# Side-chain requirements of a nanobody against glutathione S-transferase

The site considered here, on a glutathione S-transferase from the Terrabacteria group, mixes acidic and amide side chains with aromatic and aliphatic ones, many of them in loops. A binder must cover the nonpolar surface while compensating polar groups for the water they lose. All structures and effects below are computed, not measured, with each outcome resting on a model's assessment of the predicted interface.

Target sequence: MIFVHAVLRTEWESAMLNGVYKGPTLETEGFIHCSPIHKIVPVANDNFQGVHGLILLCIEASKVKAEVRWEDLYNEGSEYPHIYGELNFDAVVKTVAFEPNVDGGFSLPPELAEMQ

Starting nanobody: EVQLVESGGGLVQPGRSLTLSCAASGFTFRTRDMGWYRQAPGKQRELVAAIIAERLYYADSVKGRFTISRDNAKNSIYLQMNSLRPEDTALYYCARLNPLFGNRPDVWGQGTQVTVSS

Modelled complex:
């Protein structure tokens, strides 16, 4: 099963140089925010409107070493995968550019449509 | 257009209570983390309280006295301030937080003044 995590390309490149990926919220919230593929566009439109320089990490759930919990912390009626720990690099099976459209909203990258 | 509008500030005596409100518009409110910050004269703006998902966070200086809450039906957050002290005097700001930036604010309100004086 594949789920995705949006991150700035520069943060991902820094993590690859340092050998560890923690994400921006691991220390403060205790987990890395992830999304099923079919939810990433609504999530991005709500949270990342107009943000350039993003990539999606395509993560194979069975390869993640840290605990993965499916939670609905905002009571919206959908559960999201949260990684409670550092993300091991070998769980990331692909990275995909994730740029906004001209209007600042997002569309699903074609590469991800084949992964559903 | 994204807007945060604070209200409820005023002059109060030490030991009294005050409730601040923040009305949000222009975005999907239910799924956005929110916070209250304050800036006293000559000081940097500091976090007072935050709601991140359903978790509540408070600055040590206000724990046990202040309560943050949200009402998704009214697109609002509130700050109940009890046992007010002169050192709580500040301009209080509502903020929308962004998880991409480690829950730092990406939108600010204009602020509402709270003055605690005899």

Numbering is sequential along each chain and follows no antibody scheme. Each design is made from, and compared with, the best design so far.

## 1. I52Q

I read I52Q as a large loss for predicted binding. The binder's Ile52, in CDR2, rests against target Glu29. With glutamine no reliable complex emerges, suggesting that this contact depends on nonpolar packing despite the glutamate's charge.

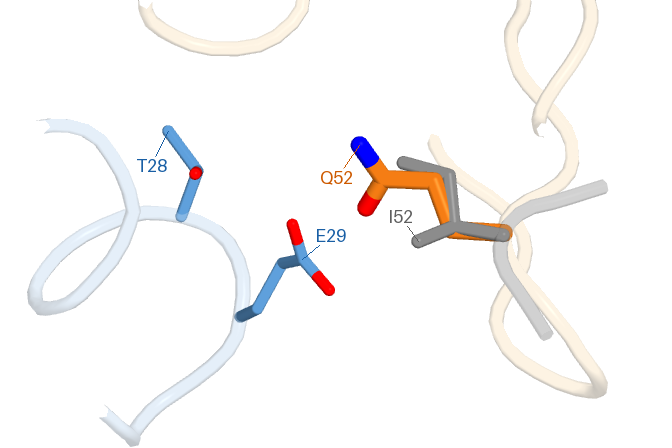
I52Q near target Thr28 and Glu29, with the old side chain gray, the new one orange and target residues blue. Throughout, dashed lines are the polar contacts of just the one model drawn; the description keeps to bonds found in a majority of the models.

## 2. Y57R

The Y57R variant is predicted to bind about as well as the starting nanobody, and is not retained. Tyrosine and arginine at this CDR2 position both merely graze target Thr28. Added packing between binder Arg55 and target Glu29 brings no evident benefit.

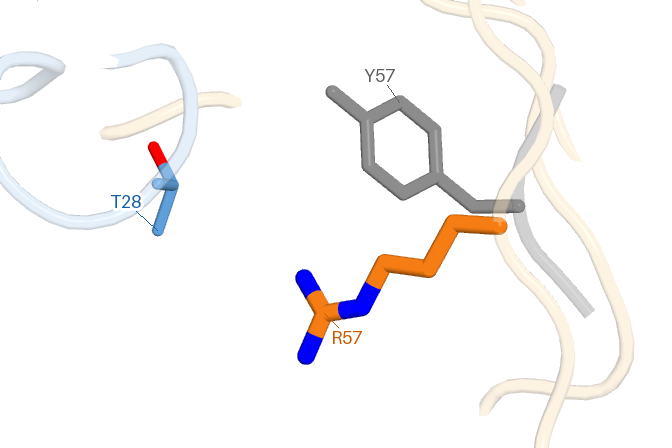
Y57R beside target Thr28.

## 3. I52L

The prediction for I52L is poorer binding. Leucine preserves the size and hydrophobicity of the isoleucine that meets target Glu29, yet the binder's placement becomes uncertain. The position of the branch therefore probably matters too.

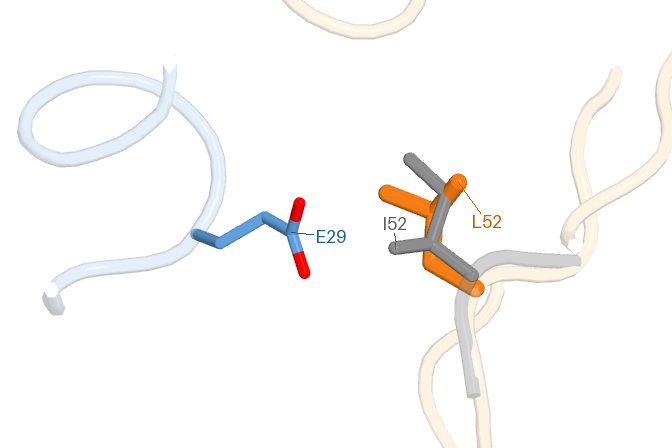
I52L beside target Glu29.

## 4. D33W

I take D33W to be a major setback for modelled binding. The binder's Asp33, in CDR1, lies near the like charge of target Glu29, but also hydrogen-bonds to and lies against target Tyr74. Tryptophan yields no dependable pose, so its bulk or the loss of that bond may outweigh any relief from repulsion.

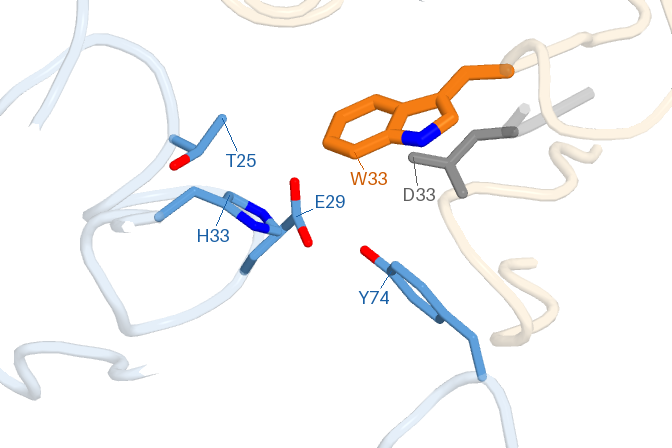
D33W among target Thr25, Glu29, His33 and Tyr74.

## 5. N98L

The N98L variant is expected to bind far less avidly than the starting nanobody. The binder's Asn98, in CDR3, hydrogen-bonds to the backbone of target Asn47. Leucine's similarly sized side chain cannot do so, which may explain why the complex is no longer well defined.

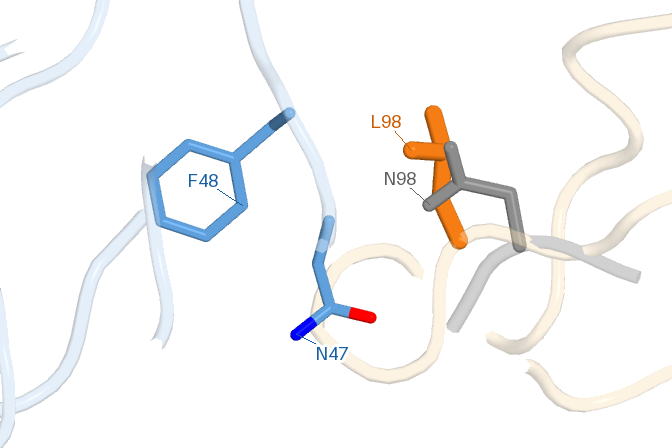
N98L near target Asn47 and Phe48.

## 6. E54R

The computed verdict on E54R is greatly improved binding, and it becomes the best design so far. Glutamate at this CDR2 position only brushes target Leu73 and Asn75, whereas arginine hydrogen-bonds to the backbone of target Asp72 and Leu73. A long, positive donor plausibly suits the carbonyls of this acidic loop.

Elsewhere, binder Asn103 gains a hydrogen bond to target Thr28. Bonds from binder Thr28 to target Asp46 and from binder Arg55 to the target Glu29 backbone disappear.

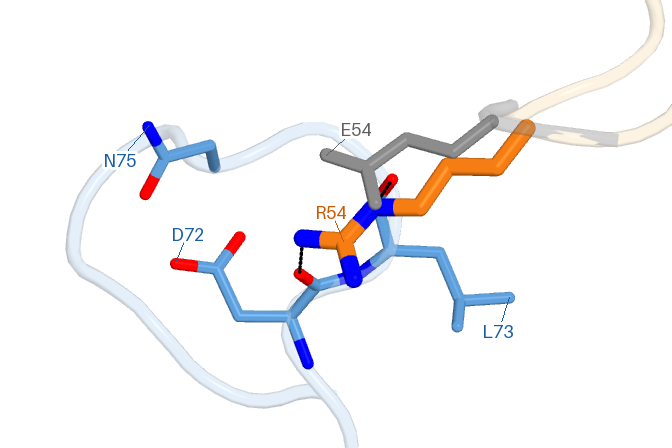
E54R beside target Asp72, Leu73 and Asn75.

## 7. D106T

On my reading, D106T costs a great deal of predicted binding. The binder's Asp106, in CDR3, has no persistent target contact, yet threonine leaves the docking uncertain. The contacts do not explain this, although the aspartate might support the loop's shape.

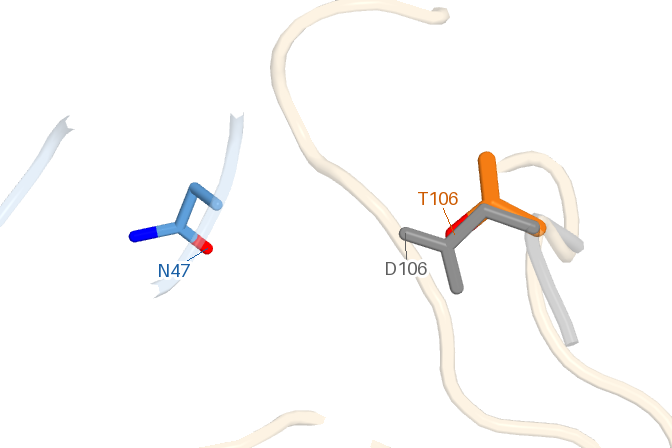
D106T with target Asn47.

## 8. Y57K

The Y57K variant is predicted to bind less avidly than the best design so far. In the E54R background, binder Tyr57 hydrogen-bonds to the backbone of target Thr28, which may be why replacing it now carries a cost. Lysine finds no steady partner, and binder Asn103 loses its bond to the same threonine, although binder Thr28 regains its bond to target Asp46.

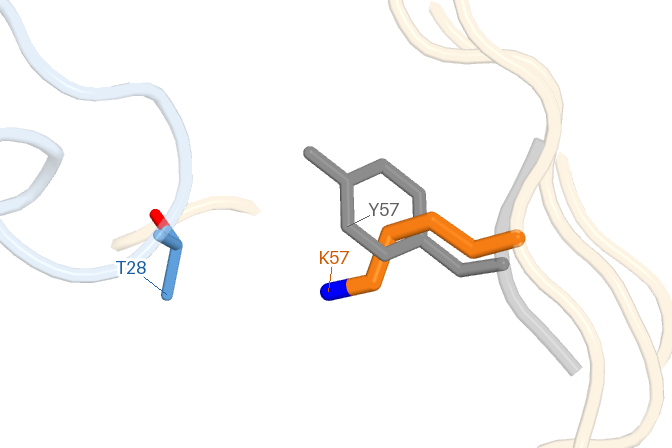
Y57K near target Thr28.

## 9. I52T

For I52T, the prediction is much poorer binding. Threonine branches like isoleucine but is smaller and polar, and no credible complex results. Taken with glutamine and leucine, this suggests that packing against target Glu29 requires both isoleucine's shape and its hydrocarbon surface.

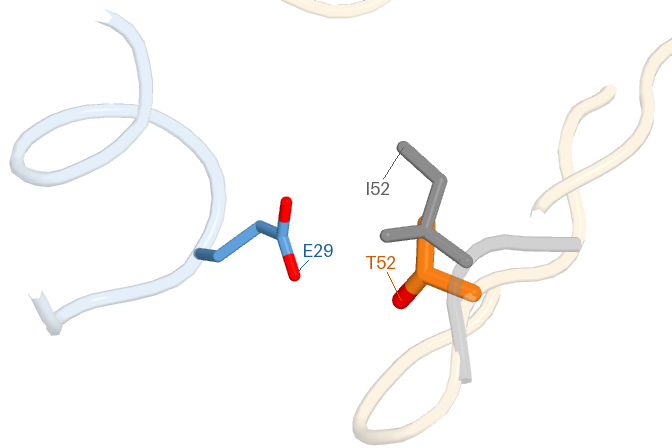
I52T beside target Glu29.

## 10. D33Y

I see D33Y as a large loss for computed binding. Tyrosine replaces the aspartate that engages target Tyr74 and, like tryptophan, leaves the binder without a settled position. Since its hydroxyl does not rescue the interface, an aromatic ring may simply be too large here.

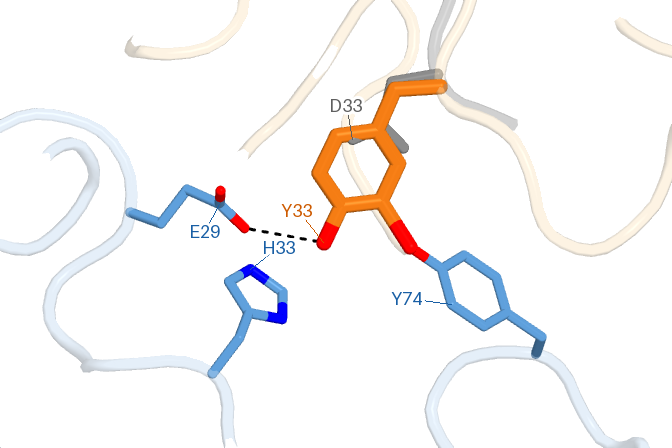
D33Y among target Glu29, His33 and Tyr74.

## 11. A53I

The A53I variant is expected to bind far less avidly than the best design so far. The binder's Ala53, in CDR2, nestles against target Leu73 and Tyr74, and isoleucine additionally reaches target Phe31. However, binder Leu100 parts from target Val51, and binder Asn103 loses its bond to target Thr28. The extra bulk probably shifts the binder.

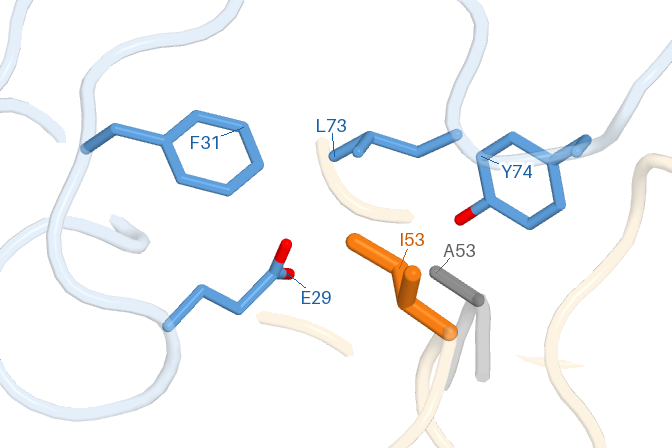
A53I among target Glu29, Phe31, Leu73 and Tyr74.

## 12. P99Y

The modelled result of P99Y is improved binding, and it joins E54R in the best design so far. Proline at this CDR3 position only skims the site, whereas tyrosine packs against target His33, Asn47 and Phe48, apparently filling underused space with its ring. Binder Arg54 also gains a hydrogen bond to target Asn75, and binder Phe101 settles against target Val51.

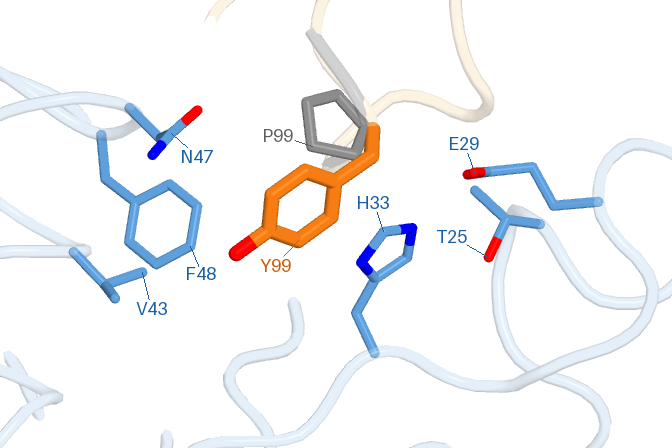
P99Y among target residues including His33, Asn47 and Phe48.

## 13. T28R

I regard T28R as neutral for predicted binding, and it is not retained. The binder's Thr28, in CDR1, now scarcely reaches target Asp46, while arginine forms salt bridges with target Asp46 and Glu76. The cost of desolvating and ordering these side chains may cancel their attraction.

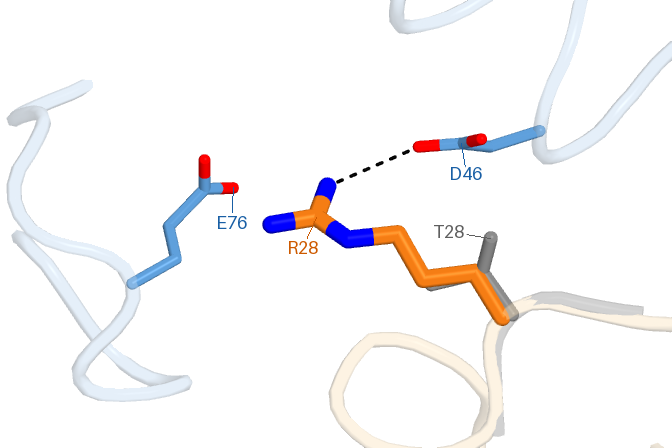
Binder mutation T28R near target Asp46 and Glu76.

## 14. R30K

The R30K variant is predicted to bind about as well as the best design so far, which stays unchanged. Arginine at this CDR1 position lightly touches target Tyr74. Lysine keeps the charge and makes only glancing contact with target Tyr74, Asn75 and Glu76, consistent with a peripheral role.

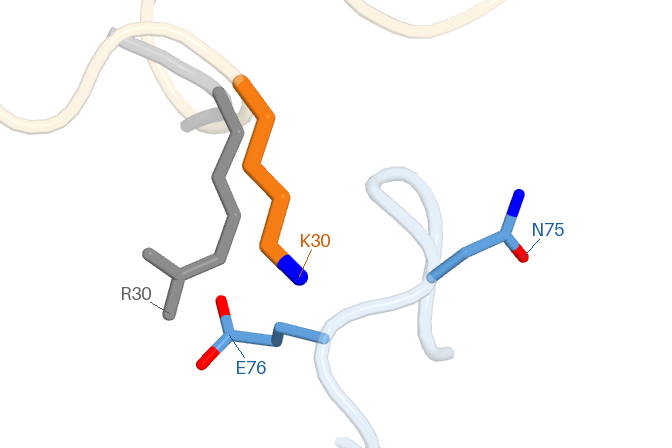
R30K near target Asn75 and Glu76.

## 15. A53F

The computed verdict on A53F is much poorer binding. Phenylalanine keeps alanine's partners and adds target Glu29 and Phe31, while binder Thr28, Arg55 and Tyr99 also gain contacts. However, binder Asp33 stops packing against target Tyr74, and binder Arg54 loses its backbone bond to target Asp72 and its packing with target Leu73. The ring seems to crowd out more valuable interactions.

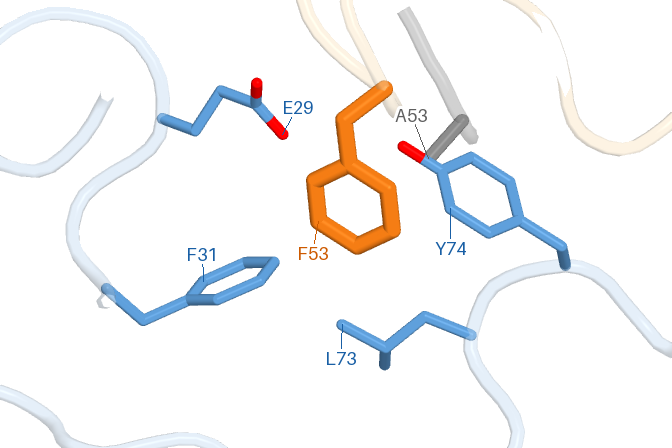
A53F among target Glu29, Phe31, Leu73 and Tyr74.

## 16. A53I in the presence of Tyr99

I read A53I in this background as a loss for predicted binding. Isoleucine again adds target Phe31 to alanine's contacts, and binder Arg30 and Thr31 gain packing. Yet binder Arg54 loses its bonds to target Asp72 and Asn75, as does binder Asn103 to target Thr28. Once more, bulk appears to disturb the surrounding interface.

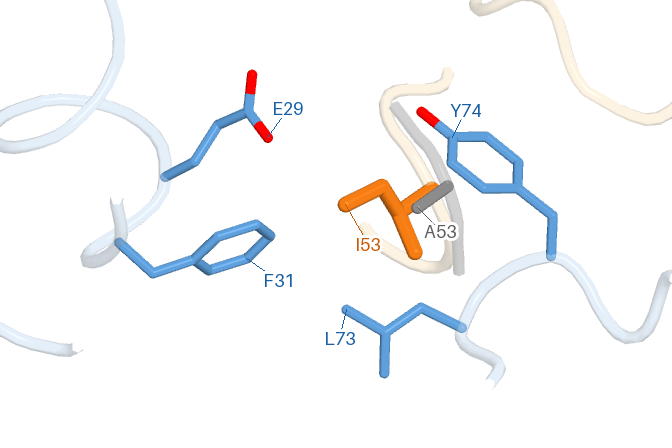
A53I near target Glu29, Phe31, Leu73 and Tyr74.

## 17. G102R

The G102R variant is expected to bind less avidly than the best design so far. Glycine at this CDR3 position grazes target Pro24 and Thr25, whereas arginine lies against Pro24 and forms a salt bridge with target Glu11. Binder Arg30 and Tyr99 gain packing, but binder Arg54 loses its bond to target Asn75. That loss, or the loop's need for glycine's flexibility, may outweigh the additions.

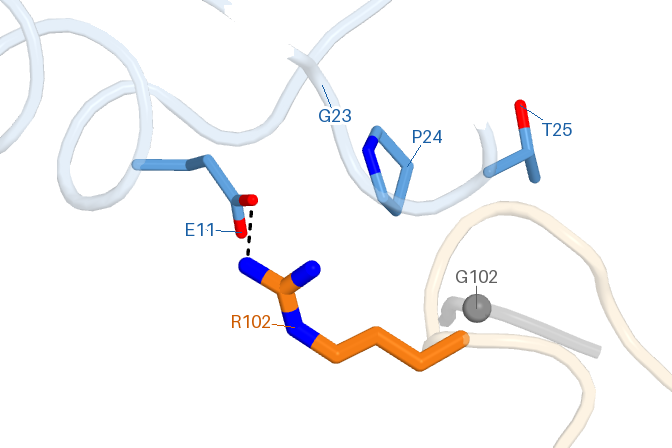
G102R near target Glu11, Gly23, Pro24 and Thr25.

## What the predictions favor

The best design overall is design 12, carrying E54R and P99Y. Its interface is confidently modelled, and its predicted binding is far better than that of the starting nanobody.

Final nanobody: EVQLVESGGGLVQPGRSLTLSCAASGFTFRTRDMGWYRQAPGKQRELVAAIIARRLYYADSVKGRFTISRDNAKNSIYLQMNSLRPEDTALYYCARLNYLFGNRPDVWGQGTQVTVSS

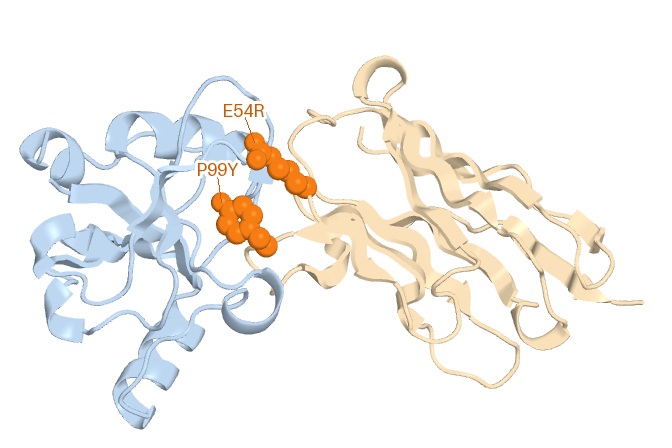
The final complex, with the target pale blue, the binder pale orange and the E54R and P99Y side chains as orange spheres.

The predictions favor a long, positive hydrogen-bond donor at binder position 54, facing the target loop from Asp72 to Asn75, and an aromatic ring at position 99, against target His33, Asn47 and Phe48. They also favor keeping binder Ile52 for closely fitted packing on target Glu29, the small Ala53 against target Leu73 and Tyr74, and the compact polar Asp33 and Asn98 for hydrogen bonds to target Tyr74 and Asn47, respectively. Binder Tyr57 supplies a further bond to the target backbone. The binder's polar Arg32 and Asn103 and hydrophobic Leu100 and Phe101 also line the interface, although no mutation tests them.

The changes to avoid are added bulk at binder positions 33 and 53, altered shape or polarity at 52, and loss of the amide at 98. Binder Gly102 and Asp106 also appear best left alone, despite their sparse contacts. Extra salt bridges or packing do not by themselves improve predicted binding, particularly when they come at the expense of the hydrogen bonds made by binder Arg54.